# Substitutions in an antibody Fv modelled against ParA

An arginine near the target's C-terminus sat in the middle of this site, with helical surface to one side and the N-terminus and an acidic stretch to the other. The target was the chromosome partitioning protein ParA from Gammaproteobacteria, possibly just one domain of it. All structures and changes in binding described here were computed, not measured.

Target: MSIQNIRLLLNQLQDEIRTTDLDPETRRMIEDLEAEVQSVHDIDSDDADRDMDGADTTQIAEQATLLETRFAAEHPTAERVMREIINTLARIGI

Starting Fv: VH: EVQLVQSGAEVKKPGASVKVSCKASGYYFLVSVMYWVRQAPGQGLEWIGEILTRYRDTNFNEKFKSRATLTVDTSTSTAYLELSSLRSEDTAVYYCARNASLDYWGQGTLVTVSS VL: DIQMTQSPSSLSASVGDRVTITCKASQNINNYLAWFQQKPGKAPKGLIRSANRLRSGVPSRFSGSGSGTDFTLTISSLQPEDFATYYCQQYYDNRTTFGQGTKVEIK

Predicted starting complex, target first:
Amino acid sequence: MSIQNIRLLLNQLQDEIRTTDLDPETRRMIEDLEAEVQSVHDIDSDDADRDMDGADTTQIAEQATLLETRFAAEHPTAERVMREIINTLARIGI
Amino acid sequence: EVQLVQSGAEVKKPGASVKVSCKASGYYFLVSVMYWVRQAPGQGLEWIGEILTRYRDTNFNEKFKSRATLTVDTSTSTAYLELSSLRSEDTAVYYCARNASLDYWGQGTLVTVSS
Amino acid sequence: DIQMTQSPSSLSASVGDRVTITCKASQNINNYLAWFQQKPGKAPKGLIRSANRLRSGVPSRFSGSGSGTDFTLTISSLQPEDFATYYCQQYYDNRTTFGQGTKVEIK
């Protein structure tokens, strides 16, 4: 249960959507989430189990729920990956 | 600031049920895990179970699985533990705590089971 | 389940002493270990997560070390407010378990 697991799941998400024609807004949301996860990883080095009190950790959780909602109607495999990301965030307290 | 505020003390007879509440504030409740832990008088900490608040998935210590129920009310950011078929050995302080590493704890709820 | 064994069960110490508490896991838990302090009538308070990461607001005299199966909590110079019971917790799997506790008492 770590921020590194989130990065692995984001790589899996990219694989699931590699051939999908996503709208520009959804593509931007994915890029923003990846950037926020990278920012948390850089601060917390290789151990991504962190005791967080910053707005950026809440922002990761909020961005993930928005993406999961957008995938729910048309991208069920991507939605399942987003659910795993959300559950991992919940356990590590991001 | 993160706060977990629990319901007040309960006195129960053997065979009854108890429902303890834990109201959360100061964080994004909808993407979180609530843990339930108990401590009998003079004893150590014992994990009861967990609930993931968004999808309501649960996981239990097998000792409690047949008697414990975990629920959430997302509109009030409140988690609940219900423990049925109470016995005298269930007398304990019951805590809610959040995240896998239990970074914030409720104040505890004393449940006394006596005949 | 992963068993967590603390040593010692209790100890007596004086203000200013260096105190060391150990916690052993029955299997590898990497660094998924937390330490807690509990005073009578109070909920536990988190001290350390990830074996060695001090939580916000915890005095620097507390430190943690170890990985795998053997872990140590150290208080470099014991203060009057540090007399309490200390617990370790593994959160490696989704079936978290605690050590039995170590009571630190005034000598």

Numbering runs sequentially along each chain. Antibody residues are labelled heavy or light, and unlabelled residues are the target's.

That arginine, R91, began in a salt bridge with heavy E50 and a backbone hydrogen bond with heavy A100. Heavy CDR-H1 and CDR-H2 covered the helices, while light R49, R53 and R55 faced D44 and D51. Each mutant was made from, and compared with, the best design so far, the incumbent.

## 1. Light N31->L

Light N31, in CDR-L1, had no lasting contact with the target. With N31->L included, the binder was predicted to track the incumbent closely. The leucine found no partner either, which probably explains the indifference, and the salt bridge from light R53 to D44 dropped out. The starting design stayed.

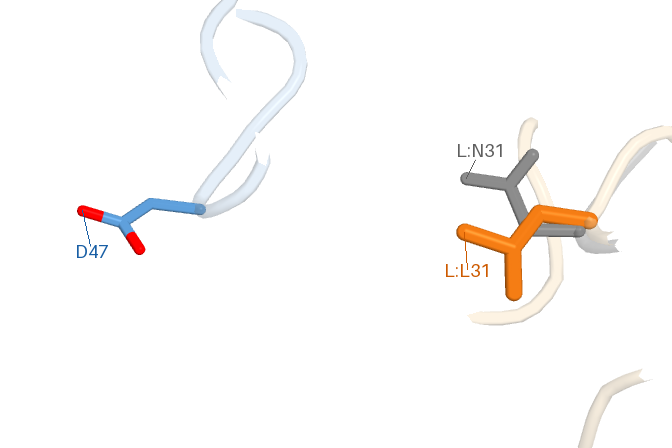
Light N31->L near D47, with the old side chain gray, the new one orange and target residues blue. In every panel, a dashed line is a polar contact in that particular model; only those that persist from model to model count as bonds in the text.

## 2. Light Y32->E

Light Y32, also in CDR-L1, rested against M1. All told, the Y32->E variant was predicted to bind more strongly, and it became the incumbent. The glutamate hydrogen-bonded to the M1 backbone, light N94 gained a hydrogen bond to R91, and heavy V31 lost touch with L89. A carboxylate plausibly suits a chain terminus, which offers hydrogen bond donors and normally a positive charge.

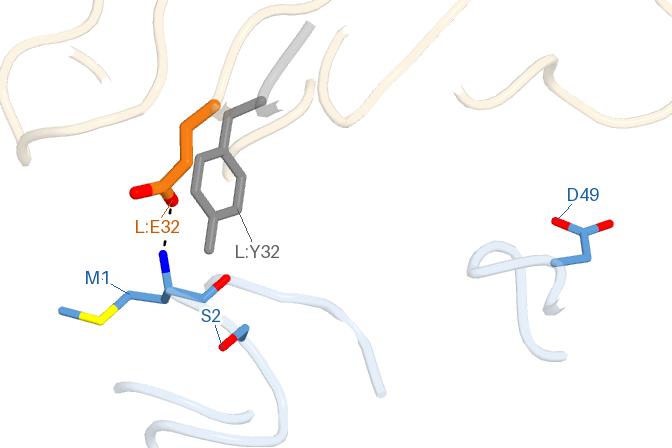
Light Y32->E with M1, S2 and D49.

## 3. Heavy Y55->M

Heavy Y55, in CDR-H2, hydrogen-bonded to E68 and lay against E68, R83 and N87. The Y55->M variant was expected to bind less tightly than the incumbent and was dropped. Of those partners, methionine kept only R83. A flexible chain with no ring or hydroxyl probably could not span the same surface.

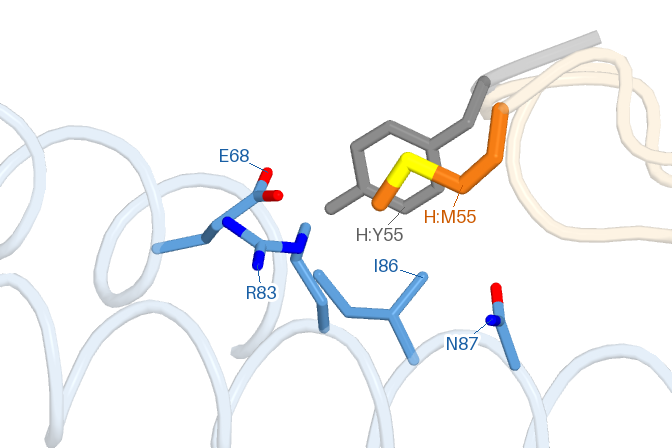
Heavy Y55->M with E68, R83, I86 and N87.

## 4. Heavy Y28->M

Heavy Y28, in CDR-H1, covered T58, A61 and E62. Under Y28->M, the predicted affinity did not move appreciably. Methionine retained A61 and E62 but let go of T58, suggesting that this contact was worth little. The tyrosine stayed.

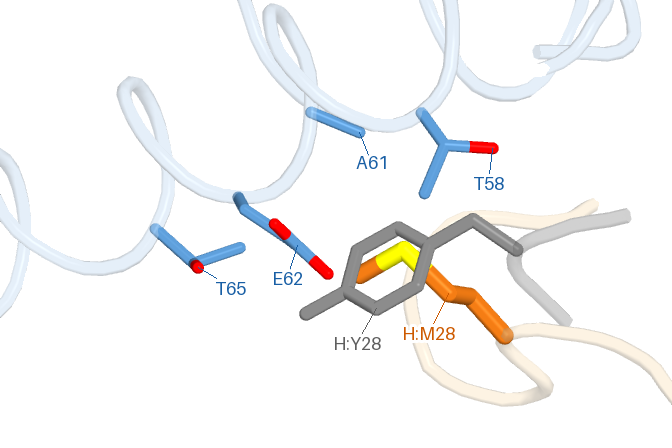
Heavy Y28->M with T58, A61, E62 and T65.

## 5. Heavy Y55->W and light N94->W

Heavy Y55 bridged E68, R83 and N87, while light N94, in CDR-L3, hydrogen-bonded to R91. The pair had no clear effect on modelled binding and was not kept.

Heavy W55 lay across E68, R83 and I86 and hydrogen-bonded to N87 instead of E68. Light W94 only grazed R91. Another large aromatic residue with a hydrogen bond donor may be able to replace the tyrosine, although opposing effects of the two substitutions could have cancelled.

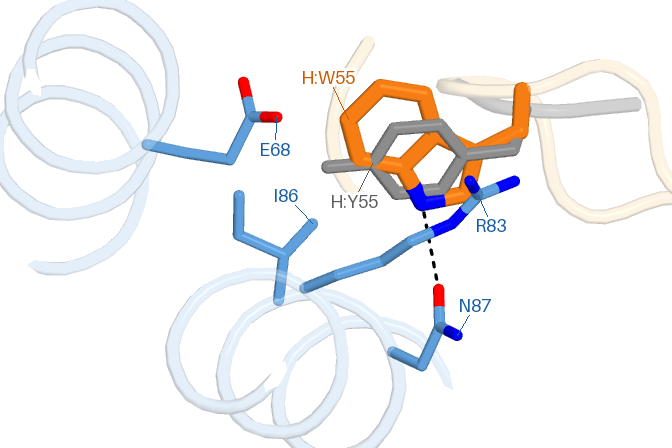
Heavy Y55->W with E68, R83, I86 and N87.

## 6. Heavy Y55->N and light R49->Y

Heavy Y55 was changed again, along with framework residue light R49, which formed a salt bridge with D51 in the incumbent. With both included, the binder was predicted to underperform, so neither was kept. Heavy N55 only just reached N87, and light Y49 only brushed D51. Losing either the aromatic surface or the charge pair could account for this, and the mutant did not separate them.

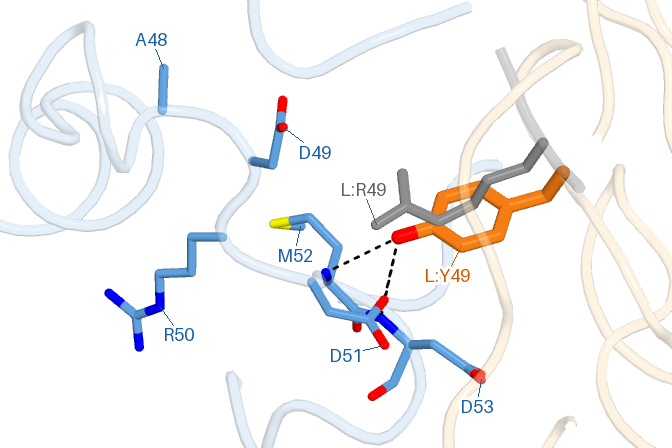
Light R49->Y beside the target stretch from A48 to D53.

## 7. Heavy D57->E

Heavy D57, in CDR-H2, made only glancing contact with N87. Overall, the D57->E variant was computed to bind about the same. The longer side chain made a hydrogen bond to N87, but an exposed bond competes with water and may add little. The aspartate stayed.

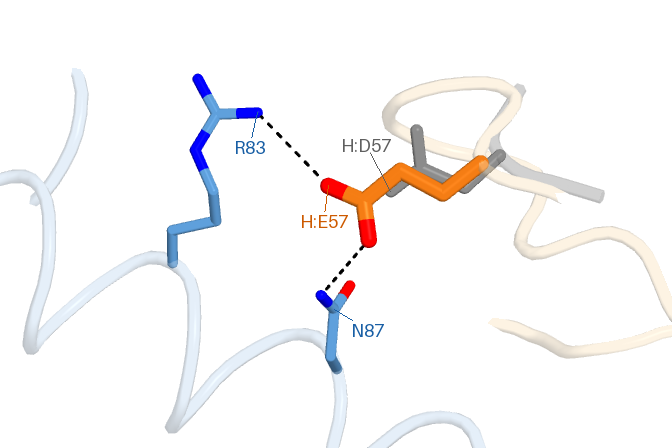
Heavy D57->E with R83 and N87.

## 8. Light E32->R

Light E32 held the M1 backbone through a hydrogen bond. The E32->R variant was expected to bind far less tightly than the incumbent and was discarded.

Arginine scarcely met M1. The hydrogen bonds from heavy A100 and light N94 to R91 also disappeared, so the disruption reached the middle of the site. Repulsion from the N-terminus would fit the predicted order here, with glutamate above tyrosine and arginine far below glutamate, though bulk may also have mattered.

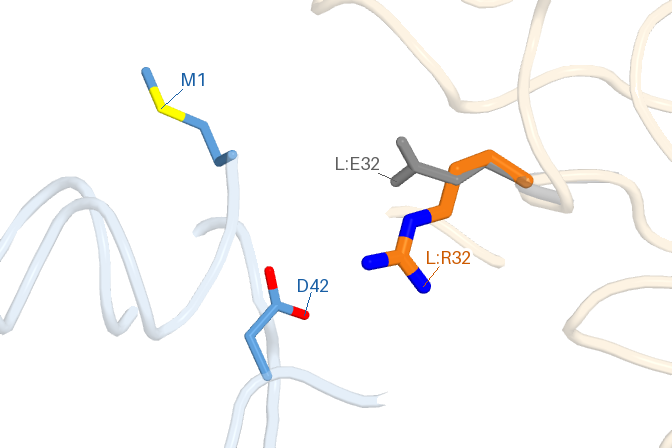
Light E32->R with M1 and D42, the old binder laid onto the new pose.

## 9. Heavy N99->T and A100->N

In CDR-H3, heavy N99 touched G93, and heavy A100 sat against R91 with a backbone hydrogen bond to it. Under the two substitutions, predicted affinity moved upward, giving a new incumbent.

Heavy T99 leaned on I92. Heavy N100 kept the R91 contacts, reached I92 and hydrogen-bonded to the M1 backbone. Light Y91 and Y92 also gained backbone hydrogen bonds to M1. Holding both ends of the target together may have been the benefit, but this mutant could not apportion the credit.

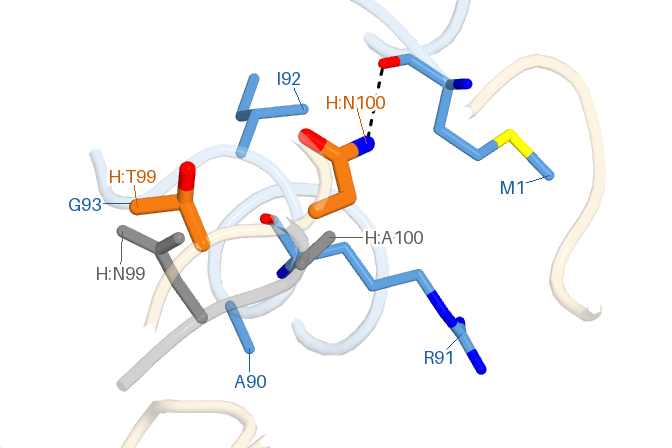
Heavy N99->T and A100->N with M1, A90, R91, I92 and G93.

## 10. Heavy R54->Y and light E32->Y

Heavy R54, in CDR-H2, touched T65 and formed a salt bridge with E68, while light E32 hydrogen-bonded to M1. The combination was unfavorable in the prediction and was dropped.

Heavy Y54 covered T65, E68 and I86, replacing the salt bridge with a hydrogen bond. Light Y32 still touched M1, but both it and heavy N100 lacked hydrogen bonds to that backbone. Undoing the substitution from mutant 2 could explain the decline, so the effect of heavy Y54 remained unknown.

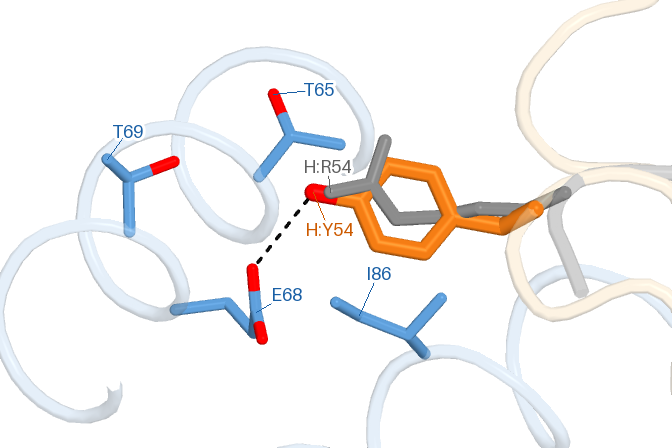
Heavy R54->Y with T65, E68, T69 and I86.

## 11. Heavy Y28->S

Heavy Y28 still covered T58, A61 and E62. With Y28->S, the binder was predicted to stay level with the incumbent, which was retained. Serine made no persistent contact, while light E32 picked up S2. As with methionine, the result suggested that this patch contributed little despite the ring's visible footprint.

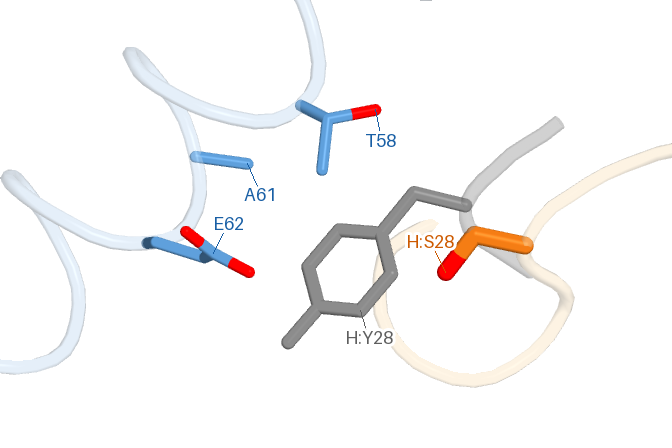
Heavy Y28->S with T58, A61 and E62.

## 12. Heavy V33->A

Heavy V33, in CDR-H1, pressed against A90 and R91. On balance, the V33->A variant was predicted to bind more strongly, and it took over as incumbent.

Alanine kept both partners, and the changes appeared in the neighboring loop. Heavy R54 and Y55 gained I86 while giving up T65 and N87 respectively, and heavy D57 hydrogen-bonded to N87. Light N94 no longer lay against R91. Removing the branched side chain may have let the helix settle more comfortably against the heavy chain.

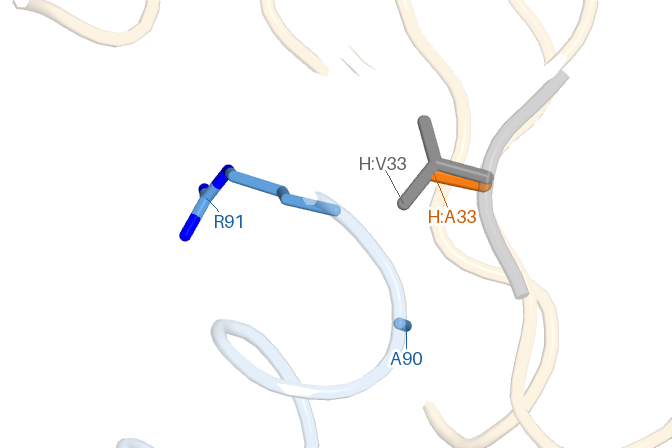
Heavy V33->A with A90 and R91.

## 13. Light L54->F

Light L54, in CDR-L2, did not engage the target consistently. The L54->F variant was expected to bind about as well as the incumbent and was not kept. Phenylalanine likewise found no regular partner, so the extra bulk probably had nothing to fill. The salt bridge from light R53 to D44 again vanished without apparent cost.

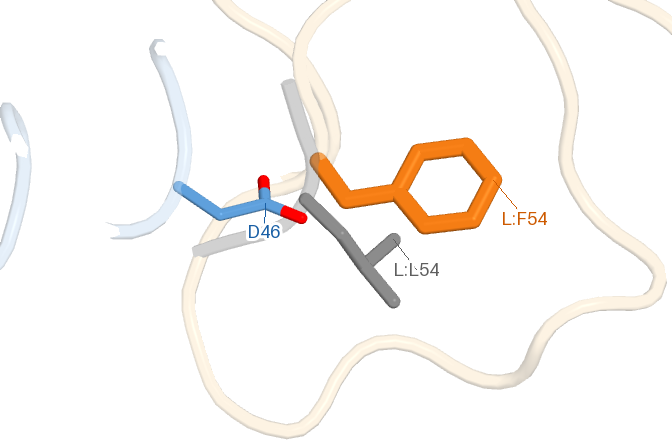
Light L54->F near D46.

## 14. Heavy D57->E and light L54->F

Heavy D57 by now had a salt bridge with R83 and a hydrogen bond to N87, while light L54 remained unengaged. Under this pair, modelled affinity was essentially unchanged, and the incumbent stayed. Heavy E57 reproduced both interactions, suggesting that either acid would serve. Light F54 hydrogen-bonded to A48 backbone to backbone, an interaction that needs no aromatic ring.

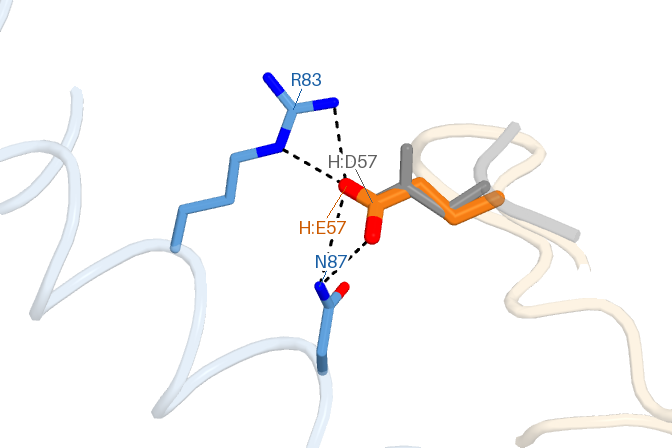
Heavy D57->E with R83 and N87.

## 15. Heavy L52->H and light Y92->M

Heavy L52, in CDR-H2, lay against N87 and R91. Light Y92, in CDR-L3, shared a backbone hydrogen bond with M1. The computed effect of the pair was strongly unfavorable, and it was discarded.

The complex could not be modelled with confidence, so no new contacts could explain the result. A polar ring might fit poorly beside R91, or losing the tyrosine might unsettle CDR-L3, but neither idea was tested alone.

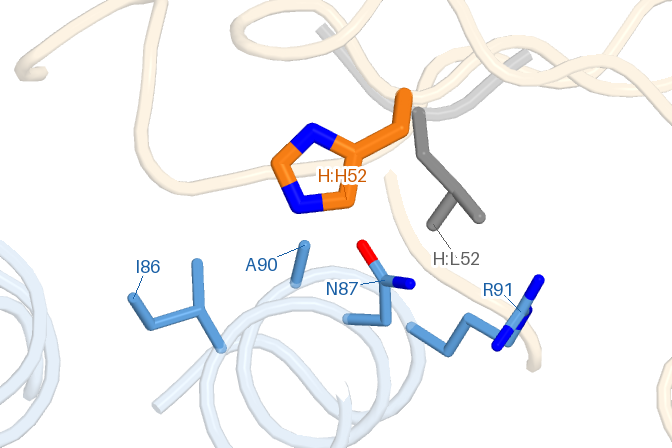
Heavy L52->H with I86, N87, A90 and R91.

## 16. Heavy T99->N

Heavy T99 rested on I92. With the original asparagine restored, the binder was predicted to keep pace with the incumbent, and the threonine stayed. Heavy N99 touched I92 and G93, while heavy Y55 lost its hydrogen bond to E68. Since threonine appeared dispensable, heavy N100 was the likelier source of the gain in mutant 9.

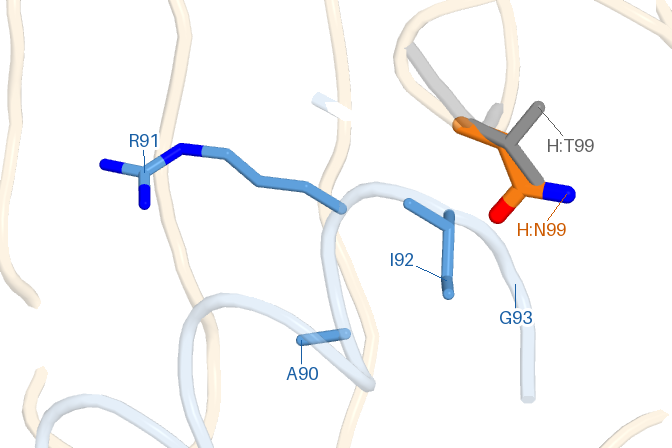
Heavy T99->N with A90, R91, I92 and G93.

## 17. Heavy Y28->S and light L54->F

Heavy Y28 lay over T58, A61 and E62, and light L54 had no regular partner. Altogether, the double mutant was predicted to bind much like the incumbent and was not adopted. The pose shifted, with heavy S28 out of steady contact and light F54 just skimming D51. Both positions seemed to be peripheral, as they had when changed separately.

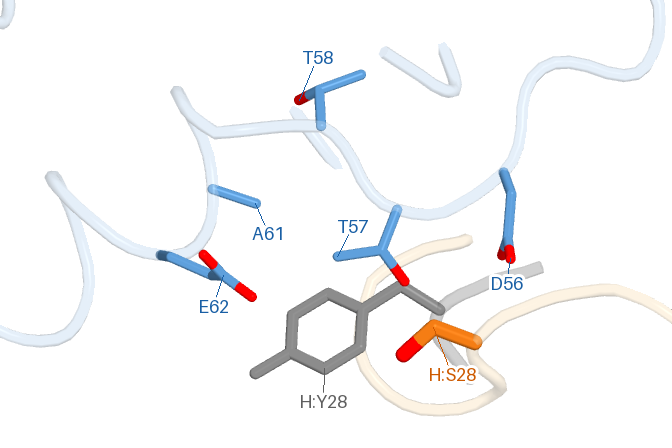
Heavy Y28->S with D56, T57, T58, A61 and E62.

## What the predictions favored

The best design was mutant 12, carrying heavy V33->A, N99->T and A100->N and light Y32->E. It was predicted to bind far better than the start, with moderate confidence in the modelled interface.

Final Fv: VH: EVQLVQSGAEVKKPGASVKVSCKASGYYFLVSAMYWVRQAPGQGLEWIGEILTRYRDTNFNEKFKSRATLTVDTSTSTAYLELSSLRSEDTAVYYCARTNSLDYWGQGTLVTVSS VL: DIQMTQSPSSLSASVGDRVTITCKASQNINNELAWFQQKPGKAPKGLIRSANRLRSGVPSRFSGSGSGTDFTLTISSLQPEDFATYYCQQYYDNRTTFGQGTKVEIK

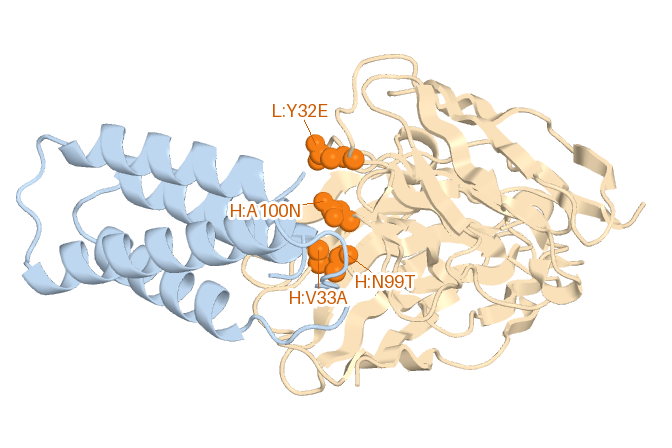
The final complex, with the target pale blue, the binder pale orange and the side chains that differ from the start as orange spheres.

At the target's N-terminus, the predictions favored an acid at light 32 and, less directly, asparagine at heavy 100, which linked M1 to R91 and I92. The backbones of light Y91 and Y92 completed that grip. Against A90 and R91, they favored a small side chain at heavy 33. Heavy E50 supplied the countercharge for R91, although it was never varied.

Across E68, R83 and I86, the models preferred a large aromatic residue able to hydrogen-bond at heavy 55, with either acid at heavy 57 facing R83 and N87. Light R49 and R53 complemented D44, but the light R53 salt bridge came and went at little predicted cost. Heavy 28 and 99 and light 31 and 54 tolerated what was tried.

The predictions argued against a positive charge at light 32, a smaller nonaromatic residue at heavy 55, and the combination of heavy H52 with light M92. They favored securing M1 and the surface around R91 over adding contacts at the rim.